# Edits to a minibinder against the flagellar export chaperone FliS

The target is FliS from Planctomycetota: MDVVSVYQENAVDTQSRGRLIVMLYDGAIKFLRQAQQCITSNDIPGRNRSINKARDIIFELNTSLNMEQGGRIAQNLRSLYNFIWRYLGDANLKNDPRMLDKVIGMLDDLAGAWRKITA

The starting binder has 65 residues: MSKKFEEIYEALKEKYKDDDDISDDDLEAMAIGQFIAKQVKAVKDGDEDVDEEFLEDYKQFLAAI

The predicted pose of the binder on its target:
Amino acid sequence: MDVVSVYQENAVDTQSRGRLIVMLYDGAIKFLRQAQQCITSNDIPGRNRSINKARDIIFELNTSLNMEQGGRIAQNLRSLYNFIWRYLGDANLKNDPRMLDKVIGMLDDLAGAWRKITA
Amino acid sequence: MSKKFEEIYEALKEKYKDDDDISDDDLEAMAIGQFIAKQVKAVKDGDEDVDEEFLEDYKQFLAAI
């Protein structure tokens, strides 16, 4: 394998991973906004499904972290994802759309950061 | 922790002082999220306001992504 081929493969993998991360963030936000609509329409099963889909995405983001090589930022993101995962459970139990707004805001800020990294 | 992180943490602590669902560890996690988002923006915008310690962490994280 020549050096040029290695660099090309790594560059594509890094951009693809960054775009996947942005897509996961956008997906989680979408499910949380759907959960808010379910709260408005008093659709409790729909709220449960939508919040749990967002929690599954947060779990995927968390388990995908490179804890061996990602350093302090990876450790910090794990702490954030652990909080979001638990807090979404609390929001579900309380049926509270304002708790969902908090998570949406945090995810939106971080998605903006990820877009800047991958641009 | 940097001054910028501590400012974010203290602002969040005041904002959510009456919220029984948010622990001190939760406040730290929330501050982490805001700090990362702000510092990445500063790096990409070319601001001289970037926390030097964050810049080293940022380079390490990008190499591992």

The site is largely helical. On the target, it includes the nonpolar Ile73, Leu77, Phe83, Met106, Trp114 and Ile117, the basic Arg72, Lys94, Lys102 and Lys116, and a loop around Gln69. All structures and outcomes here are computed predictions, not laboratory measurements.

Each candidate is compared with the parent sequence, the best design up to that point. Edits always refer to the binder.

(1) Y16K/D21N/F61G alters all three ends of a broad contact surface. Tyr16 in helix 1 rests on target Lys102, the loop residue Asp21 forms a salt bridge with target Lys94, and Phe61 in helix 3 contacts target Gly70, Ile73, Ala74, Leu77 and Trp114. The variant is predicted to lose much of its affinity and is dropped. No reliable bound structure emerges. Removing the Phe61 ring plausibly empties a hydrophobic pocket, but the three edits cannot be separated.

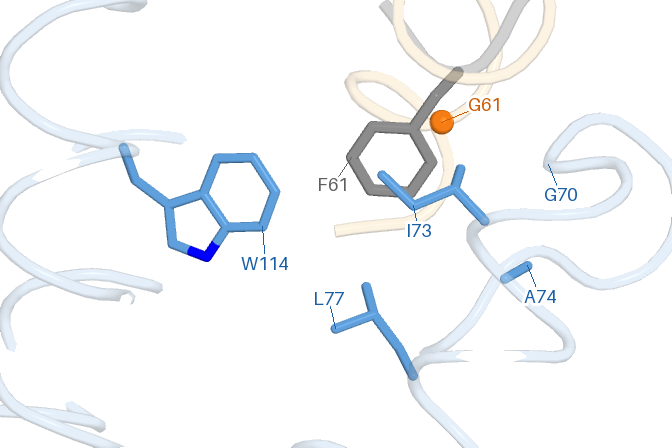
F61G beside target Ile73, Leu77 and Trp114, with the old side chain gray, the new one orange and target residues blue. Only one of the repeated predictions is pictured each time, with dashes for its possible hydrogen bonds; the text goes by what most predictions agree on, which may be fewer bonds.

(2) Q60L replaces a helix 3 glutamine that grazes target Gln69 and Gly71. Predicted binding after the edit is weaker, so the parent stays. Leu60 only brushes target Gln69. A nonpolar side chain may suit this loop poorly because it cannot hydrogen-bond to the backbone.

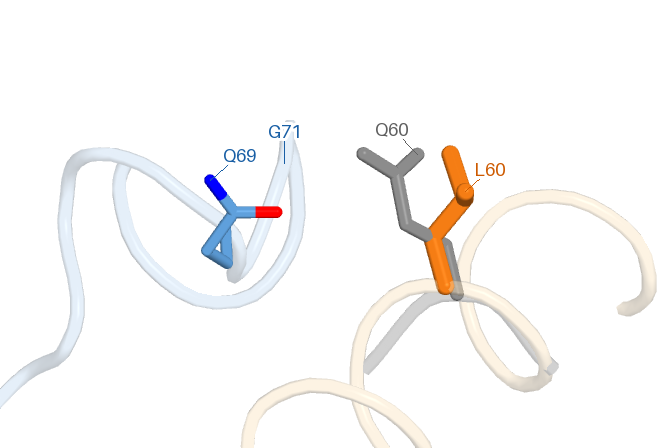
Q60L with target Gln69 and Gly71.

(3) E53D shortens a helix 3 glutamate that forms a salt bridge with target Arg72. Adding it should make binding no different, and it is not kept. Asp53 has no persistent target contact, which suggests that the bridge contributes little.

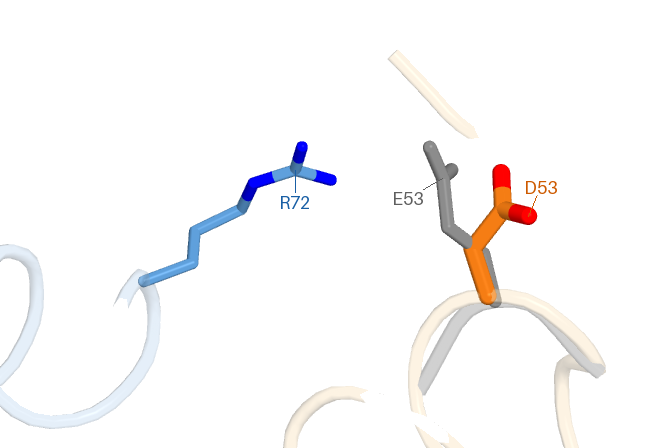
E53D with target Arg72.

(4) A29T enlarges a helix 2 alanine lying against target Phe83. Applied to the parent sequence, it favors binding in the prediction and is carried forward. Thr29 reaches target Leu80 as well as Phe83, probably filling space that alanine leaves open. Elsewhere, binder Gln60 gains contact with target Gly70, while binder Ile36 loses target Leu110.

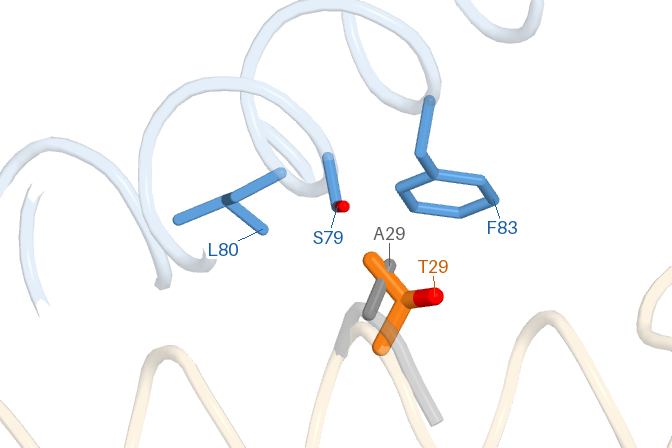
A29T with target Ser79, Leu80 and Phe83.

(5) F54Y adds a hydroxyl to a helix 3 ring that sits against target Ile73. For predicted binding, it is very harmful and is rejected. Tyr54 contacts target Arg72 instead. Binder Tyr58 shifts from target Ile117 to Ile73, and binder Glu53 loses its salt bridge. The hydroxyl may be hard to accommodate in this nonpolar spot, disturbing the packing along helix 3.

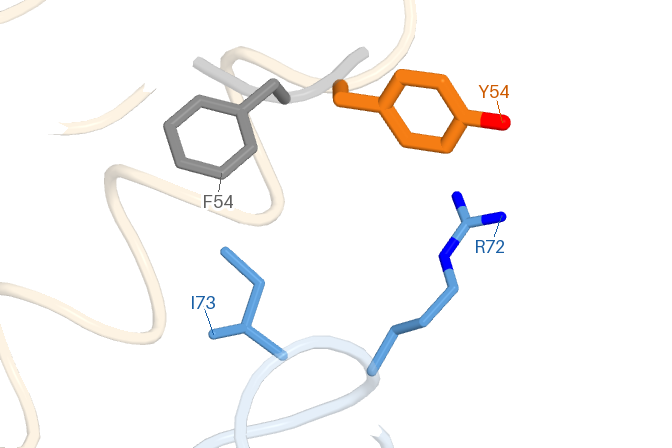
F54Y with target Arg72 and Ile73.

(6) I32K/L62I/A64T changes Ile32 in helix 2, which touches target Asn76, and two helix 3 residues. Leu62 touches target Ile117, while Ala64 touches target Asn66 and Gln69 and hydrogen-bonds to Asn66 through backbone. With these edits introduced, computed affinity rises, and all three join the parent sequence. The new residues keep the same neighbors, although the hydrogen bond is no longer seen. Lysine and threonine may suit their polar surroundings better, but the contacts do not explain the gain or single out an edit.

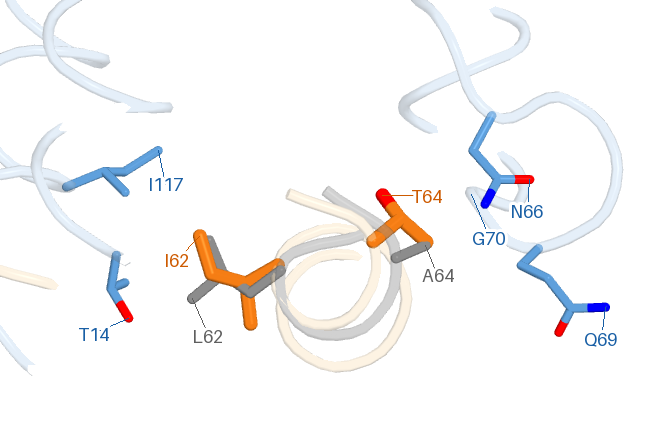
A64T and L62I with target Asn66, Gln69 and Ile117.

(7) F61H puts a smaller, polar ring in place of the phenylalanine that contacts target Ile73, Ala74, Leu77 and Trp114. The variant is predicted to lose affinity sharply and is discarded. His61 retains only target Ile73 and Trp114. It likely underfills the pocket and places polar nitrogens among nonpolar groups.

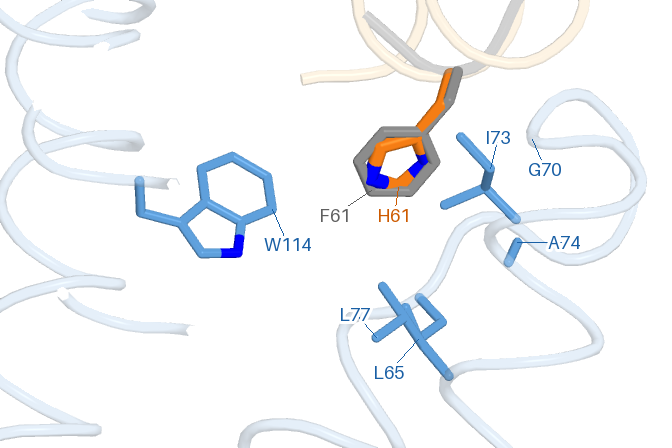
F61H with target Ile73, Ala74, Leu77 and Trp114.

(8) K4L replaces a helix 1 lysine with no lasting target contact. Modelled binding is about the same, and the parent is retained. Leu4 also stays clear of the target, which probably explains the result. New contacts elsewhere, including those of binder Asp19 and Asp21 with target Tyr87, bring no evident benefit.

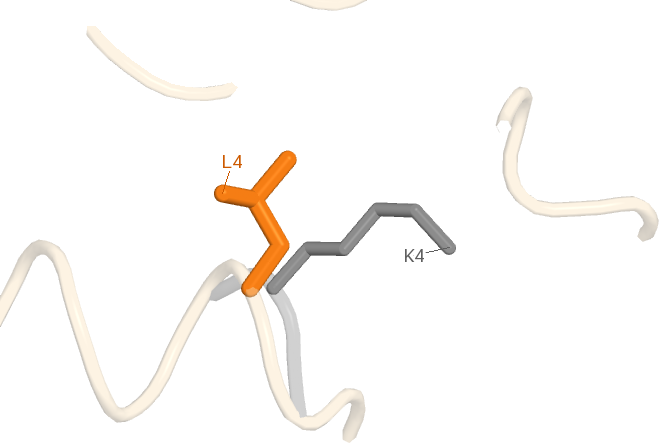
K4L, with no target residue near enough to be drawn.

(9) Q60R replaces a glutamine that, in the current parent, hydrogen-bonds to the backbone of target Gln69 and touches Gly70. The edit should leave binding essentially unchanged and is not adopted. Arg60 keeps the hydrogen bond and lies along target Gln69, Gly70 and Gly71. Together with Q60L, this suggests that a hydrogen-bond donor matters more here than extra contact.

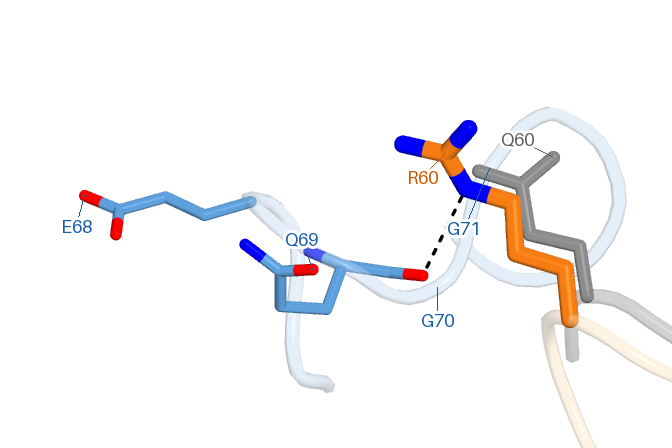
Q60R with target Gln69, Gly70 and Gly71.

(10) F61P substitutes proline for the ring held among target Ile73, Ala74, Leu77 and Trp114. It disfavors binding in the model, so Phe61 stays. Pro61 trades all four partners for target Ile117, and binder Gln60 loses its hydrogen bond. The vacated pocket is a likely cause, and proline may also distort helix 3.

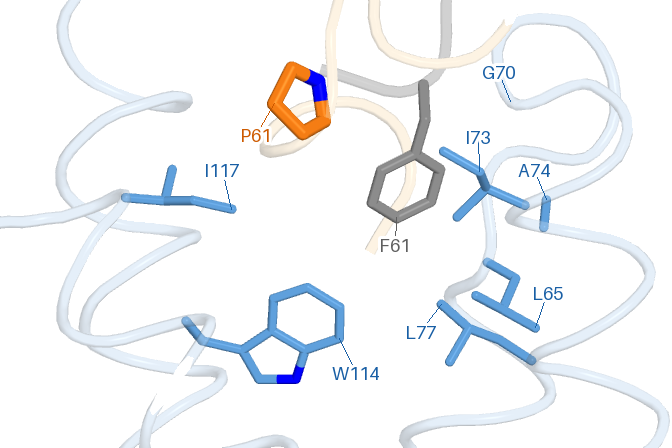
F61P with target Ile73, Leu77, Trp114 and Ile117.

(11) D19A/M30H/A37L changes a loop aspartate paired with target Lys102 and two helix 2 residues. Met30 lies against target Phe83 and Met106, and Ala37 against target Asp109 and Leu110. The combination is predicted to be very harmful to binding and is rejected. The model cannot place this binder with confidence. A lost charge pair, a polar ring in a nonpolar patch and crowding at position 37 could each contribute.

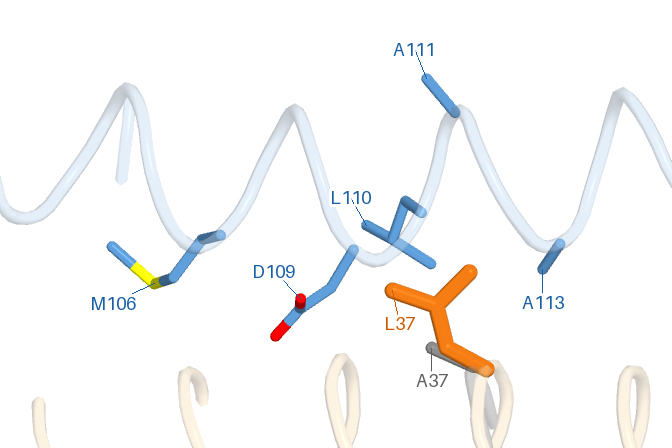
A37L, overlaid on the parent's pose, with target Met106, Asp109, Leu110 and Ala113.

(12) K41Y/D45N/I65V alters two helix 2 residues that meet target Lys116, Lys41 by packing and Asp45 by a salt bridge. It also trims the terminal Ile65, which touches target Trp114 and makes a backbone hydrogen bond with Arg17. Predicted affinity holds steady, and the parent stays. Tyr41 hydrogen-bonds to the backbone of target Gly112 and touches Ala113 and Lys116. Asn45 hydrogen-bonds to target Lys116, and Val65 keeps both contacts. The new interactions may offset the lost charge pair.

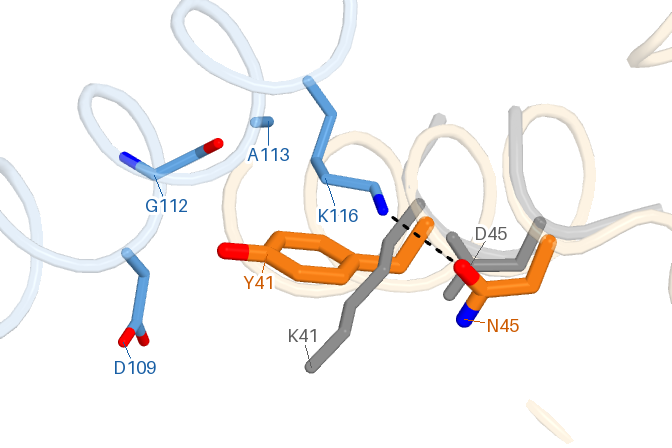
K41Y and D45N with target Gly112, Ala113 and Lys116.

(13) D21L/T29G/D57P removes two aspartates and the threonine that rests on target Ser79 and Leu80. Asp21 bridges to target Lys94 and touches Met99, while Asp57 in helix 3 bridges to target Arg72 and touches Ile73. The variant is expected to keep its affinity and is not carried forward. Leu21 still touches target Lys94 and Met99 and adds a backbone hydrogen bond with Arg86. Gly29 makes only faint contact, and Pro57 retains just target Ile73. Both bridges to target Arg72 disappear, while binder Lys41 gains one with target Asp109, so gains may mask losses.

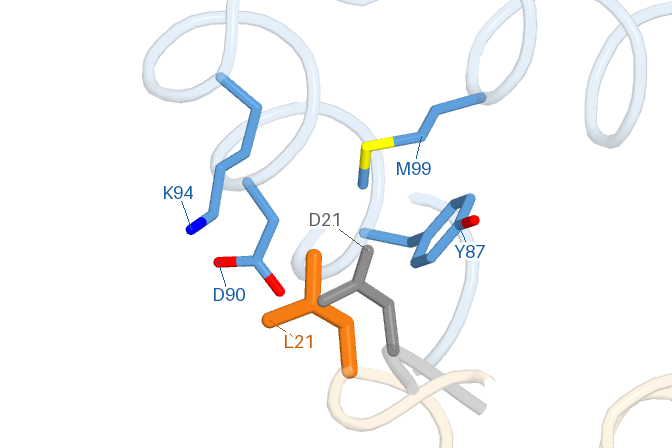
D21L with target Tyr87, Lys94 and Met99.

(14) D26N/D57N/I62L neutralizes Asp26 in helix 2, beside target Phe83, and Asp57, which pairs with target Arg72. It also restores leucine at position 62, against target Ile117. Computed binding is about the same, and the parent is unchanged. Asn26 and Leu62 keep their partners, while Asn57 touches only target Ile73. Binder Asp21 swaps its bridge with target Lys94 for a hydrogen bond with Tyr87. These charge pairs again appear replaceable.

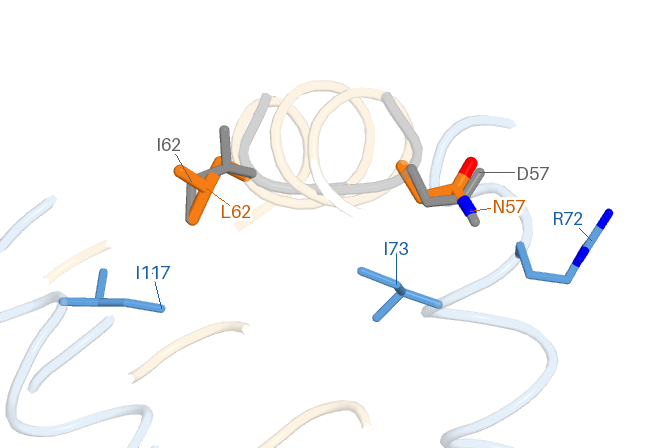
D57N and I62L with target Arg72, Ile73 and Ile117.

(15) F61L exchanges the ring contacting target Ile73, Ala74, Leu77 and Trp114 for a branched aliphatic side chain. The edit should make binding weaker and is not kept. Leu61 touches target Ile73, Trp114 and Ile117 but misses Ala74 and Leu77. Hydrophobicity alone seems insufficient without the ring's reach and shape.

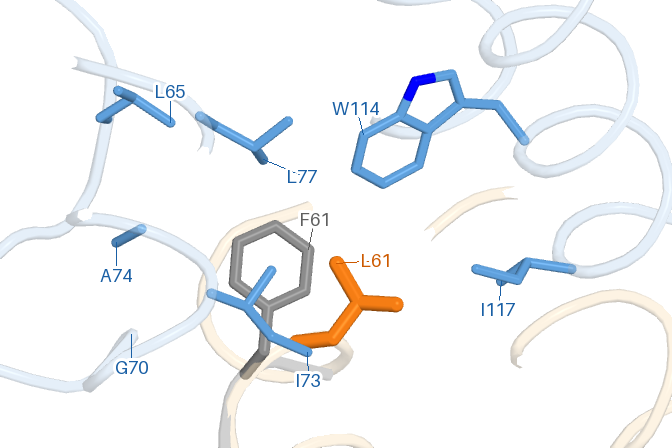
F61L with target Ile73, Ala74, Leu77, Trp114 and Ile117.

(16) K32R/V40K/F61I changes Lys32 beside target Asn76, Val40 in helix 2 against target Ala113 and Ile117, and Phe61 in its pocket by target Trp114. The set strongly disfavors binding in the prediction and is dropped. No dependable bound arrangement is found. Losing the ring and putting a charge against a nonpolar patch are both plausible causes, though neither is isolated here.

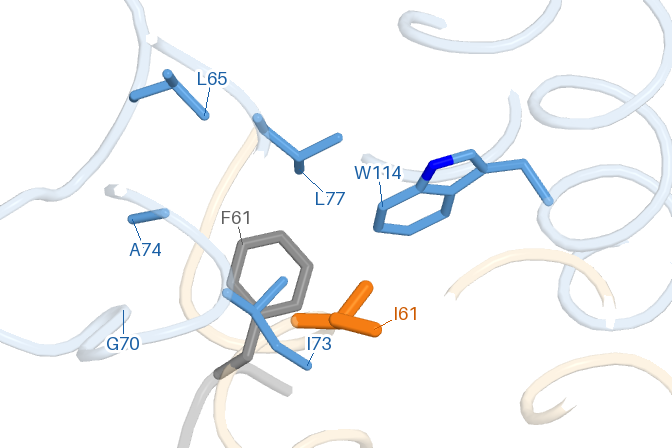
F61I with target Ile73, Ala74, Leu77 and Trp114.

The best design overall is candidate 6, which carries A29T/I32K/L62I/A64T. It has a confidently modelled interface and is predicted to bind far better than the starting binder.

Its sequence is: MSKKFEEIYEALKEKYKDDDDISDDDLETMAKGQFIAKQVKAVKDGDEDVDEEFLEDYKQFIATI

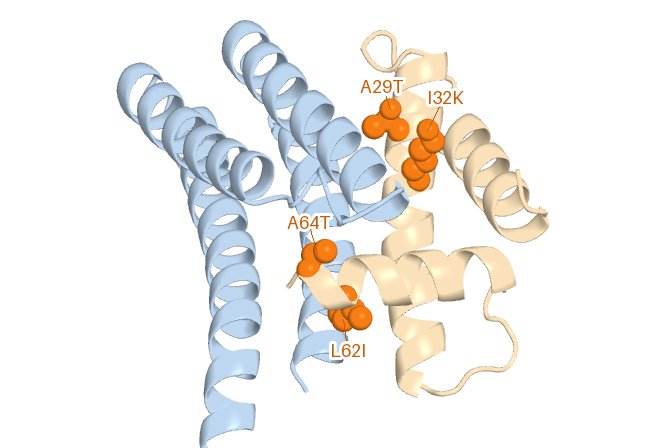
The final complex, with the target pale blue, the binder pale orange and side chains that differ from the start as orange spheres.

Against this target, the predictions favor a closely fitted nonpolar core. The clearest preferences are binder Phe61, among target Ile73, Ala74, Leu77 and Trp114, and binder Phe54, against target Ile73. Histidine, leucine and proline all fall short at position 61, as does tyrosine at 54. On helix 2, threonine is preferred to alanine at position 29, near target Leu80. Binder Met30, Ala37 and Val40 are best left nonpolar and of similar size, although the evidence comes only from combined edits.

At the edge, the predictions favor a hydrogen-bond donor such as glutamine or arginine over leucine at binder position 60. Lys32, Ile62 and Thr64 are favored as a set. Individual salt bridges to target Arg72, Lys94 and Lys116 appear replaceable. The main things to avoid are losing the ring at position 61 and adding polar groups to the nonpolar core.